# Nanobody design against an IS200/IS605 family transposase

The surface this nanobody covers is made of helices, strands and a short loop, with acidic side chains, arginines and hydrophobic residues among them. It belongs to an IS200/IS605 family transposase from Chitinophagaceae, and the sequence shown may be a single domain. All structures and changes in binding here are computed predictions, not measurements.

Target sequence: MSNTWKQSAVHVVFAPKYRQALLLPSIREHVESHMAGKIDGMDHQLMAIYAMPDHVHLLMAISMNMAPAMIMQVIKGETAHWINGQKLLPAHFEWQRGYRWFHISADRVPVVARYIRRQPEHHGQERFVDEDQRLMREQGVDFDPQYGFHEPL

Starting nanobody: QVKLEESGGGLVQAGGSLRLSCAASERTLSDYAMAWFRQAPGAEREFVAVIDWDGKQTYYADSVKGRFTISRDNAKVTVYLQMNNLKREDTAVYFCAVTFNAYGRGREKFYKYWGQGTQVTVSS

Backbone model:
Amino acid sequence: MSNTWKQSAVHVVFAPKYRQALLLPSIREHVESHMAGKIDGMDHQLMAIYAMPDHVHLLMAISMNMAPAMIMQVIKGETAHWINGQKLLPAHFEWQRGYRWFHISADRVPVVARYIRRQPEHHGQERFVDEDQRLMREQGVDFDPQYGFHEPL
Amino acid sequence: QVKLEESGGGLVQAGGSLRLSCAASERTLSDYAMAWFRQAPGAEREFVAVIDWDGKQTYYADSVKGRFTISRDNAKVTVYLQMNNLKREDTAVYFCAVTFNAYGRGREKFYKYWGQGTQVTVSS
């Protein structure tokens, strides 16, 4: 490990293919626990997670020595494989391609963690597509509808 | 400075009950998971139970399931451990600890703050 190695906190958002509400509440804790195990297995620290039926929020502390694409391949790929292998859902499960990856300053970690833990409360008033657009703007990222998450069918 | 203050330990006869409390000094810790660990003389510290920030997710070590109940009062930023049907093997120093979420369960490396411990002694 480098003497300059530092943890980086990241807020990650991703969704099932077609944004169907496939992550049933009955499997939420199983899915969250599985992802937590994968994050721990990569030596990253899960800080907050909420798997809504149509999208997932993660907050985690990661080491700077692993590329985001590799981290997300493990989290999304291994979880989809496990969901299908355990037959947790009546149909084949896939994630939508892509994810949001927002770097979070240390002083913002508690605020973001609380936001993630209270996802059901937030979505009583805000659709996911509107949340995604707002989060992109808050991080200074231009929102392009062409690359937004798909609307549900 | 975050401080965790355990209380409620003591001497109890086998089959008896005790209730441990741990109060956190910072209100912001009401957003965190809280747990109990214990360490018997000459043994490694072991996980007992954890409760998530909202009280809805709990996990217990197999050795205490059905006998111990973890609960919390977020207004007081306090976690409790109700210990029933105590056995000699429950004799240990009990530590309160805080982490981000309950999914880490017994993984000590994820616990940020630790109390000083309270002694529980179960006599035969």

Residues are numbered sequentially along each chain, not by an antibody scheme. Mutations are always in the binder, and each trial is compared with the baseline, the best design up to that point.

## Trial 1: p.Phe110Trp

Phe110, in the binder's CDR3 loop, lies against target Asp40 and Gln45 and makes a backbone hydrogen bond to Gln45. What does a larger ring do here?

Result: The variant ranks higher and becomes the baseline. Trp110 keeps the backbone bond, reaches target Asp43 and His44, and hydrogen-bonds to Asp40; binder Gln57 also gains a bond to target Glu29. The indole probably helps by offering more surface and an NH donor.

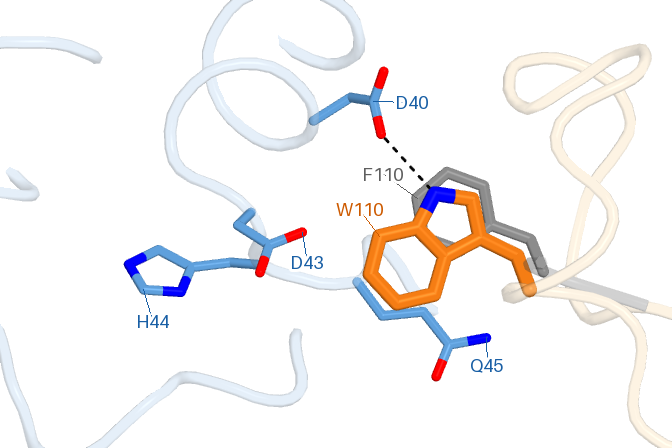
Close-up of p.Phe110Trp with the old side chain in gray, the new one in orange, and target Asp40, Asp43, His44 and Gln45 in blue. The close-ups each come from a single predicted structure, whose polar contacts are dashed; the discussion ignores those that don't recur across predictions.

## Trial 2: p.Lys112Leu

Binder Lys112, in CDR3, has no lasting contact with the target. Does a hydrophobic replacement matter?

Result: The ranking is essentially unchanged, and the baseline stays. Leu112 only grazes target Gln45, suggesting a peripheral position. Binder Asp31 loses a salt bridge to target Arg118 at no evident cost.

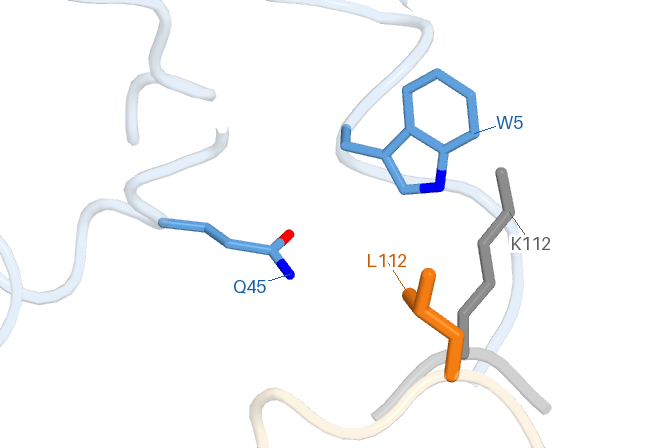
p.Lys112Leu with target Trp5 and Gln45.

## Trial 3: p.Asp31Trp

In the binder's CDR1, Asp31 forms salt bridges with target Arg114 and Arg118 and a backbone hydrogen bond to Arg117. How does an aromatic ring fare among these arginines?

Result: The predicted loss is large, so Asp31 stays. Trp31 keeps the backbone bond and rests against Arg114 and Arg118, but both salt bridges disappear. This positive patch seems to prefer a complementary charge to bulk.

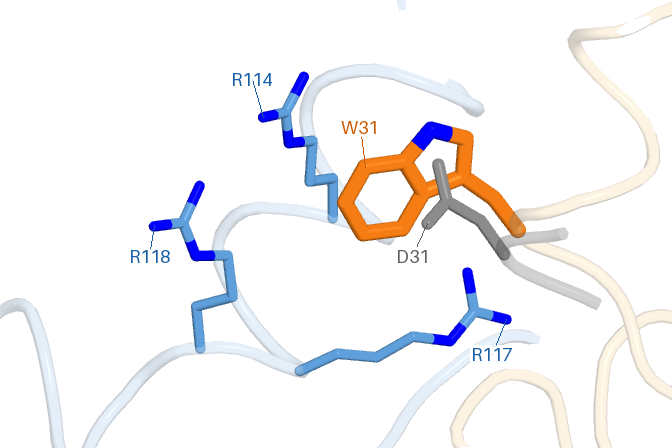
p.Asp31Trp with target Arg114, Arg117 and Arg118.

## Trial 4: p.Tyr103Ile

Binder Tyr103, in CDR3, hydrogen-bonds to target Glu32 and sits against Glu32, Ser33, Ala36 and Ile49. What happens with a branched aliphatic side chain?

Result: The variant ranks far lower and is dropped. Ile103 only brushes those residues and loses the hydrogen bond. It is probably too short to fill the space, and it has no polar tip.

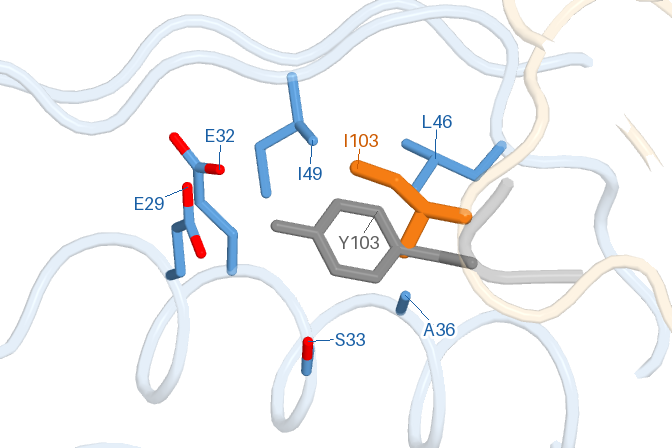
p.Tyr103Ile with target Glu32, Ser33, Ala36 and Ile49.

## Trial 5: p.Trp110Thr

Binder Trp110 covers target Asp43, His44 and Gln45, with hydrogen bonds to Asp40 and Gln45. How does a small polar residue compare?

Result: The mutation is computed to be unfavorable, and Trp110 remains. Thr110 makes only glancing contact with Gln45, and binder Phe100 loses touch with target Val109. Together with trial 1, this suggests that the site rewards a broad side chain.

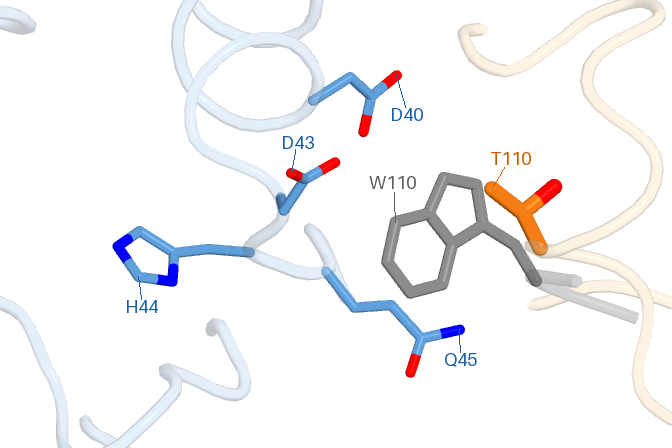
p.Trp110Thr with target Asp40, Asp43, His44 and Gln45.

## Trial 6: p.Gly104Ser

Binder Gly104 follows Tyr103 in CDR3 and makes no consistent target contact. What is the effect of giving it a side chain?

Result: There is a predicted gain, and Ser104 joins the baseline. Serine makes no consistent contact either, so contacts do not explain the outcome. Replacing a flexible glycine may steady the loop.

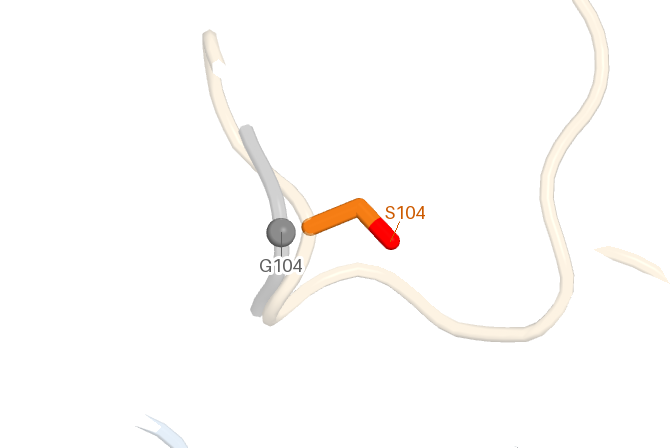
p.Gly104Ser, with no target residue close enough to be drawn.

## Trial 7: p.Trp53Tyr and p.Phe100Leu

Binder Trp53, in CDR2, leans on target Arg117 and Arg118. Phe100, in CDR3, touches target Gln45, Met47 and Val109, with a backbone hydrogen bond to Arg117. What follows when both shrink?

Result: The pair ranks far lower and is discarded. Tyr53 touches only Arg117, while Leu100 keeps just Met47 and the backbone bond. Reduced packing is a likely cause, though the two mutations' shares cannot be separated.

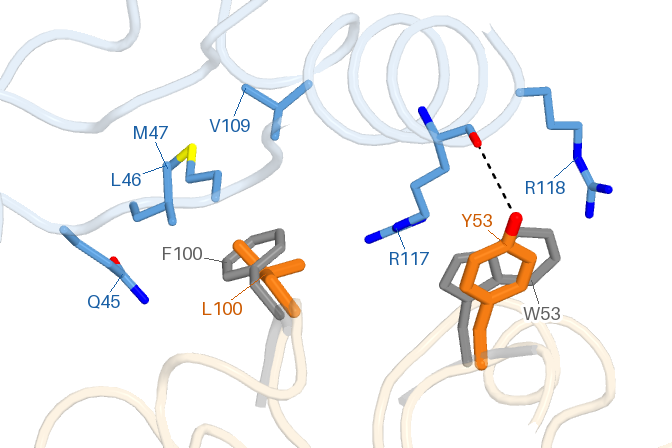
p.Trp53Tyr and p.Phe100Leu with target Gln45, Met47, Val109, Arg117 and Arg118.

## Trial 8: p.Asp31Trp and p.Asn101Ile

Binder Asp31 pairs with target Arg114 and bonds through its backbone to Arg117. Asn101, in CDR3, hydrogen-bonds to the backbone of target Leu46. How do two hydrophobic replacements fare together?

Result: A large predicted loss leaves the baseline as it is. The binder cannot be placed reliably, so no new contacts can be described. Trp31 was already very unfavorable alone, leaving the effect of Ile101 unknown.

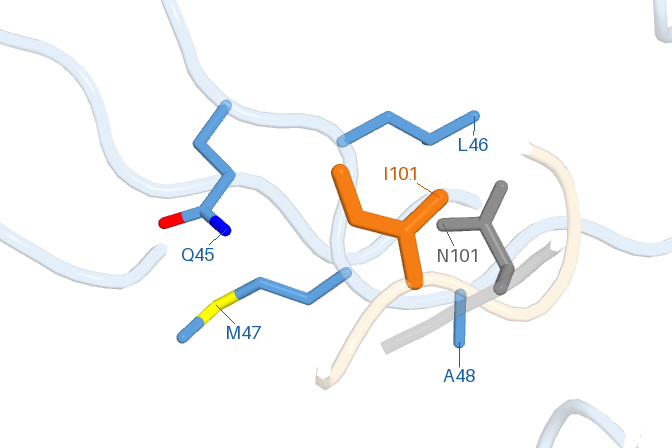
p.Asn101Ile, with the variant laid onto the earlier design's pose beside target Gln45, Leu46, Met47 and Ala48.

## Trial 9: p.Asn101Tyr

Binder Asn101 meets the target through its hydrogen bond to the Leu46 backbone. What does a phenol ring do in its place?

Result: This is computed to be strongly unfavorable and is not kept. Tyr101 touches target Leu46, Met47 and Ile49 but loses the bond. Binder Phe100 parts from target Gln45, and binder Gln57 from target Glu29, so the ring's bulk may disturb the surrounding fit.

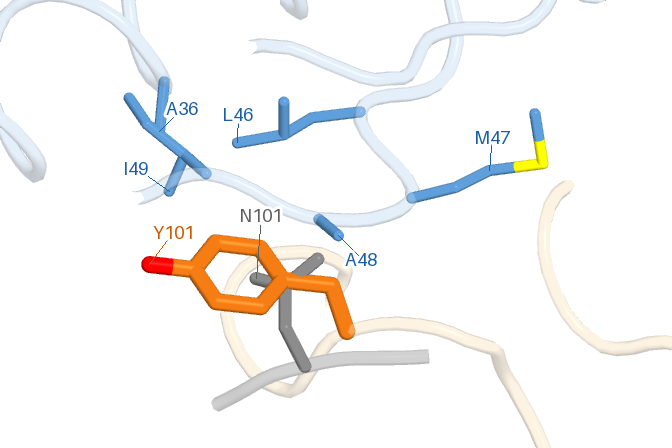
p.Asn101Tyr with target Leu46, Met47 and Ile49.

## Trial 10: p.Lys109Tyr

Binder Lys109, in CDR3, forms a salt bridge with target Asp43. What comes of exchanging its charge for a ring?

Result: The variant ranks about level with the baseline, which is retained. Tyr109 lies against target Asp40 and hydrogen-bonds to it. The salt bridge goes, and binder Trp110 loses its Asp40 bond and His44 contact while gaining Leu46. These exchanges may roughly cancel.

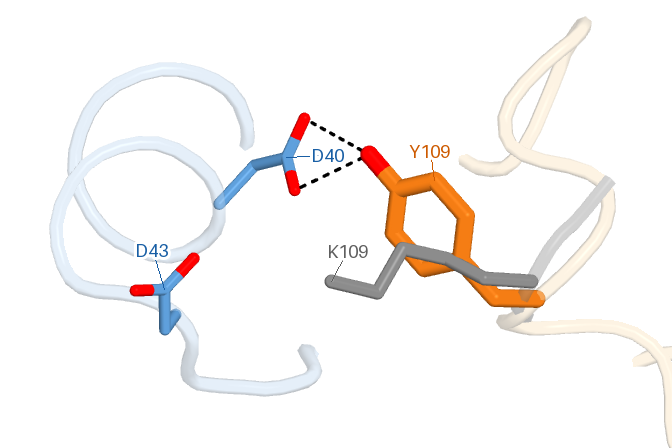
p.Lys109Tyr with target Asp40 and Asp43.

## Trial 11: p.Phe100Tyr and p.Tyr103Pro

Binder Phe100 contacts target Gln45, Met47, Val109 and Arg117. Tyr103 bonds to target Glu32 and touches Ser33, Ala36, Leu46 and Ile49. What happens when one gains a hydroxyl and the other becomes proline?

Result: The design ranks far lower and is set aside. Its position on the target is too uncertain to read contacts from. Losing Tyr103 could be enough, given trial 4, but neither mutation is isolated here.

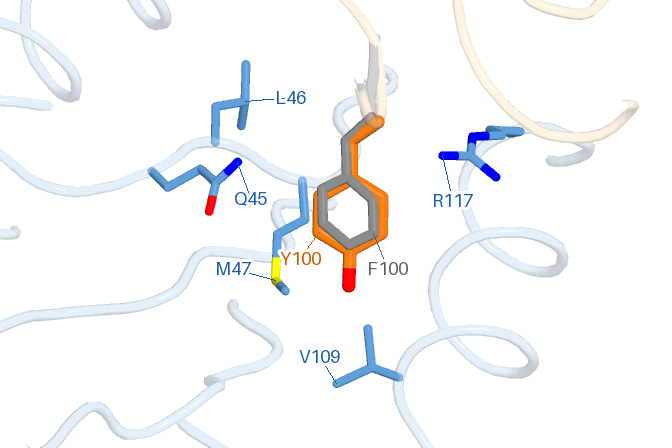
p.Phe100Tyr, with the variant laid onto the earlier design's pose beside target Gln45, Met47, Val109 and Arg117.

## Trial 12: p.Phe100Met and p.Arg105Phe

Binder Phe100 spans target Gln45, Met47 and Val109, while Arg105, also in CDR3, hydrogen-bonds to target Ser33. How do methionine and phenylalanine serve in these places?

Result: The combination brings a predicted loss and is not adopted. Met100 keeps Met47 and the backbone bond to Arg117 but lets go of Gln45 and Val109. Phe105 merely skims Ser33. Either the thinner packing or the missing hydrogen bond could be responsible.

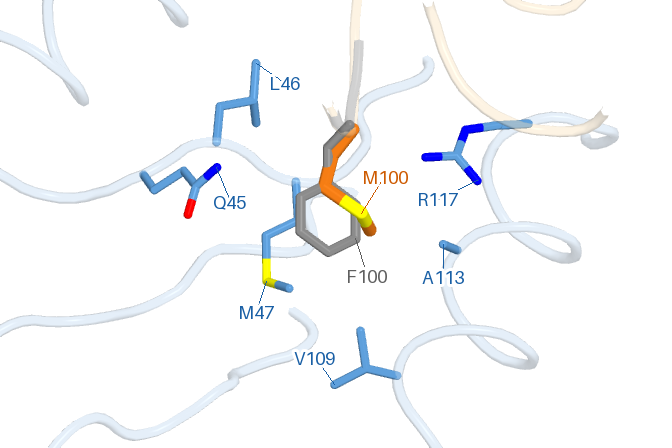
p.Phe100Met with target Gln45, Met47, Val109 and Arg117.

## Trial 13: p.Asn101Thr and p.Ala102Pro

Binder Asn101 bonds to the backbone of target Leu46, and its CDR3 neighbor Ala102 has no stable target contact. What do a β-branched residue and a proline do here?

Result: The pair is computed to be favorable, and both mutations enter the baseline. Thr101 nestles against Leu46 without the hydrogen bond, and Pro102 makes no stable contact. A compact side chain may fit well, or proline may stiffen the loop; neither can be credited alone.

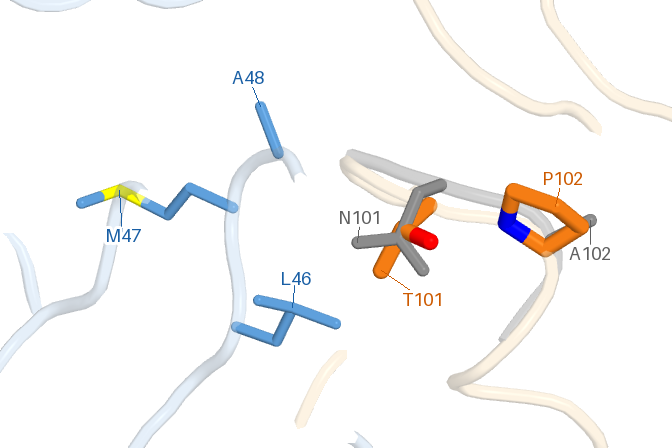
p.Asn101Thr and p.Ala102Pro with target Leu46, Met47 and Ala48.

## Trial 14: p.Tyr59Asp and p.Tyr103Phe

Binder Tyr59, in CDR2, lightly touches target Glu29. Tyr103 bonds to target Glu32 and contacts Ser33, Ala36 and Ile49. What happens when the first becomes acidic and the second sheds its hydroxyl?

Result: The predicted loss is large, and both tyrosines stay. The binder shifts, Asp59 has no lasting contact, and Phe103 touches Ala36, Leu46 and Ile49 but leaves Glu32 and Ser33. The lost hydrogen bond may matter, as may a negative charge near Glu29.

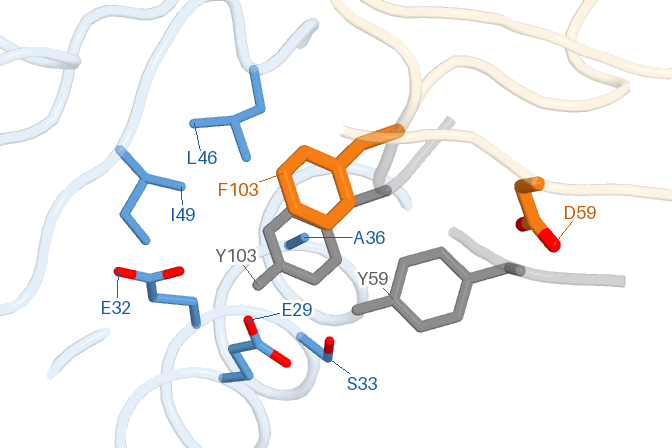
p.Tyr59Asp and p.Tyr103Phe with target Glu29, Glu32, Ala36, Leu46 and Ile49.

## Trial 15: p.Phe100Gln

Binder Phe100 rests against target Gln45, Met47 and Val109, its backbone bonded to Arg117. How does a polar amide compare with the ring?

Result: Glutamine ranks far lower, so Phe100 is kept. Gln100 retains Met47 and the backbone bond and adds another hydrogen bond to Arg117, but loses Gln45 and Val109. The extra bond apparently cannot make up for the ring's hydrophobic packing.

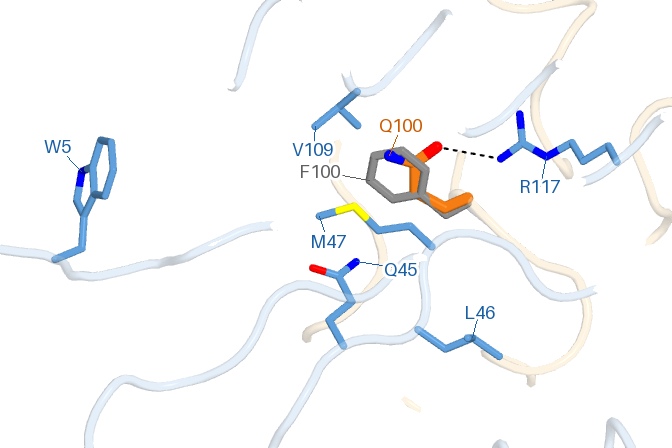
p.Phe100Gln with target Gln45, Met47, Val109 and Arg117.

## Trial 16: p.Asp31Asn and p.Lys112Tyr

Binder Asp31 has a salt bridge to target Arg114 and a backbone bond to Arg117, while Lys112 has no regular target partner. What is the effect of making both neutral?

Result: The variant ranks lower and is not carried forward. Asn31 keeps only the backbone bond, while Tyr112 touches and hydrogen-bonds to target Gln45. The missing salt bridge is a plausible cause, in line with trial 3, though Tyr112 may contribute.

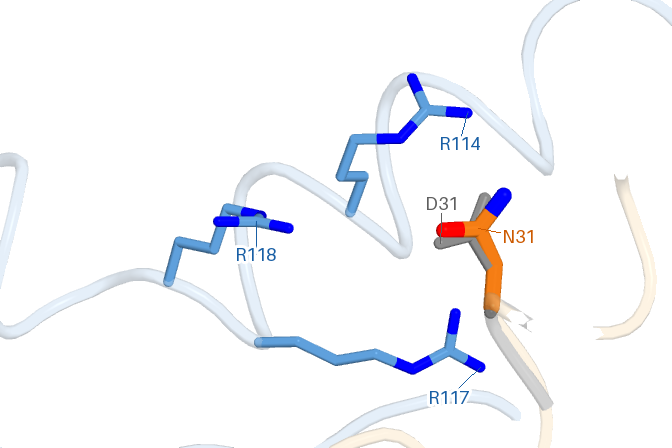
p.Asp31Asn with target Arg114, Arg117 and Arg118.

## Trial 17: p.Tyr103Arg and p.Trp110Phe

Binder Tyr103 bonds to target Glu32 and touches Ser33, Ala36 and Ile49. Trp110 bonds to target Asp40 and covers Asp43, His44 and Gln45. How does a positive charge near Glu32 fare alongside the original Phe110?

Result: The pair is computed to be very unfavorable and is dropped. No dependable binding arrangement emerges. Both mutations may contribute, since Phe110 ranked below tryptophan earlier and every variant lacking Tyr103 ranks far lower.

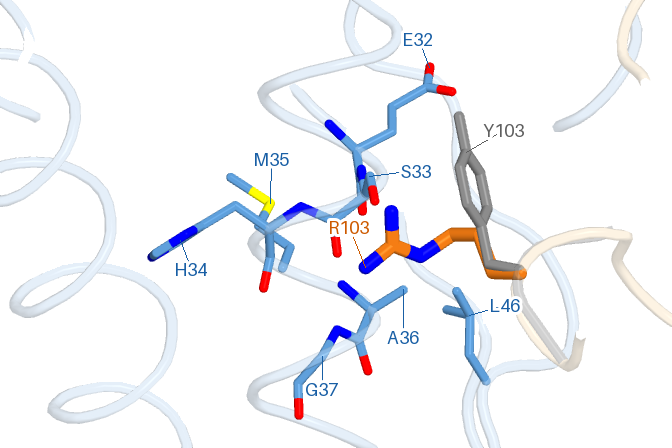
p.Tyr103Arg, with the variant laid onto the earlier design's pose beside target Glu32, Ser33 and Ala36.

## The final design and what this target wants

The best design is the one from trial 13, carrying p.Asn101Thr, p.Ala102Pro, p.Gly104Ser and p.Phe110Trp. It ranks far higher than the start, and its interface is predicted with confidence.

Final nanobody: QVKLEESGGGLVQAGGSLRLSCAASERTLSDYAMAWFRQAPGAEREFVAVIDWDGKQTYYADSVKGRFTISRDNAKVTVYLQMNNLKREDTAVYFCAVTFTPYSRGREKWYKYWGQGTQVTVSS

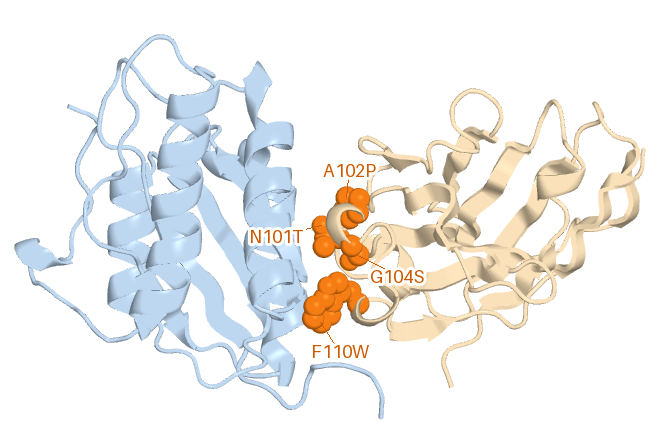
The whole final complex, with the target in pale blue, the binder in pale orange and the side chains that differ from the start as orange spheres.

The predictions favor three aromatic anchors in the binder's CDR3. Phe100 spans target Gln45, Met47 and Val109. Tyr103 lies against target Ala36 and Ile49 and hydrogen-bonds to Glu32. Trp110 covers target Asp43, His44 and Gln45 and bonds to Asp40.

They also favor a negative charge at binder position 31, facing target Arg114. Nearby, binder Trp53 lies against target Arg117 and Arg118, though it was never changed alone. Within CDR3, compact Thr101 paired with Pro102 is preferred, as is Ser104, possibly through loop shape. Binder Arg107 and Lys109 complement target Asp40 and Asp43, but Arg107 is untested, and position 109 accepts tyrosine much as 112 accepts leucine.

The predictions argue against shrinking the aromatic anchors, removing the charge at position 31, or placing a bulky ring at 101, even when the replacement makes new contacts of its own.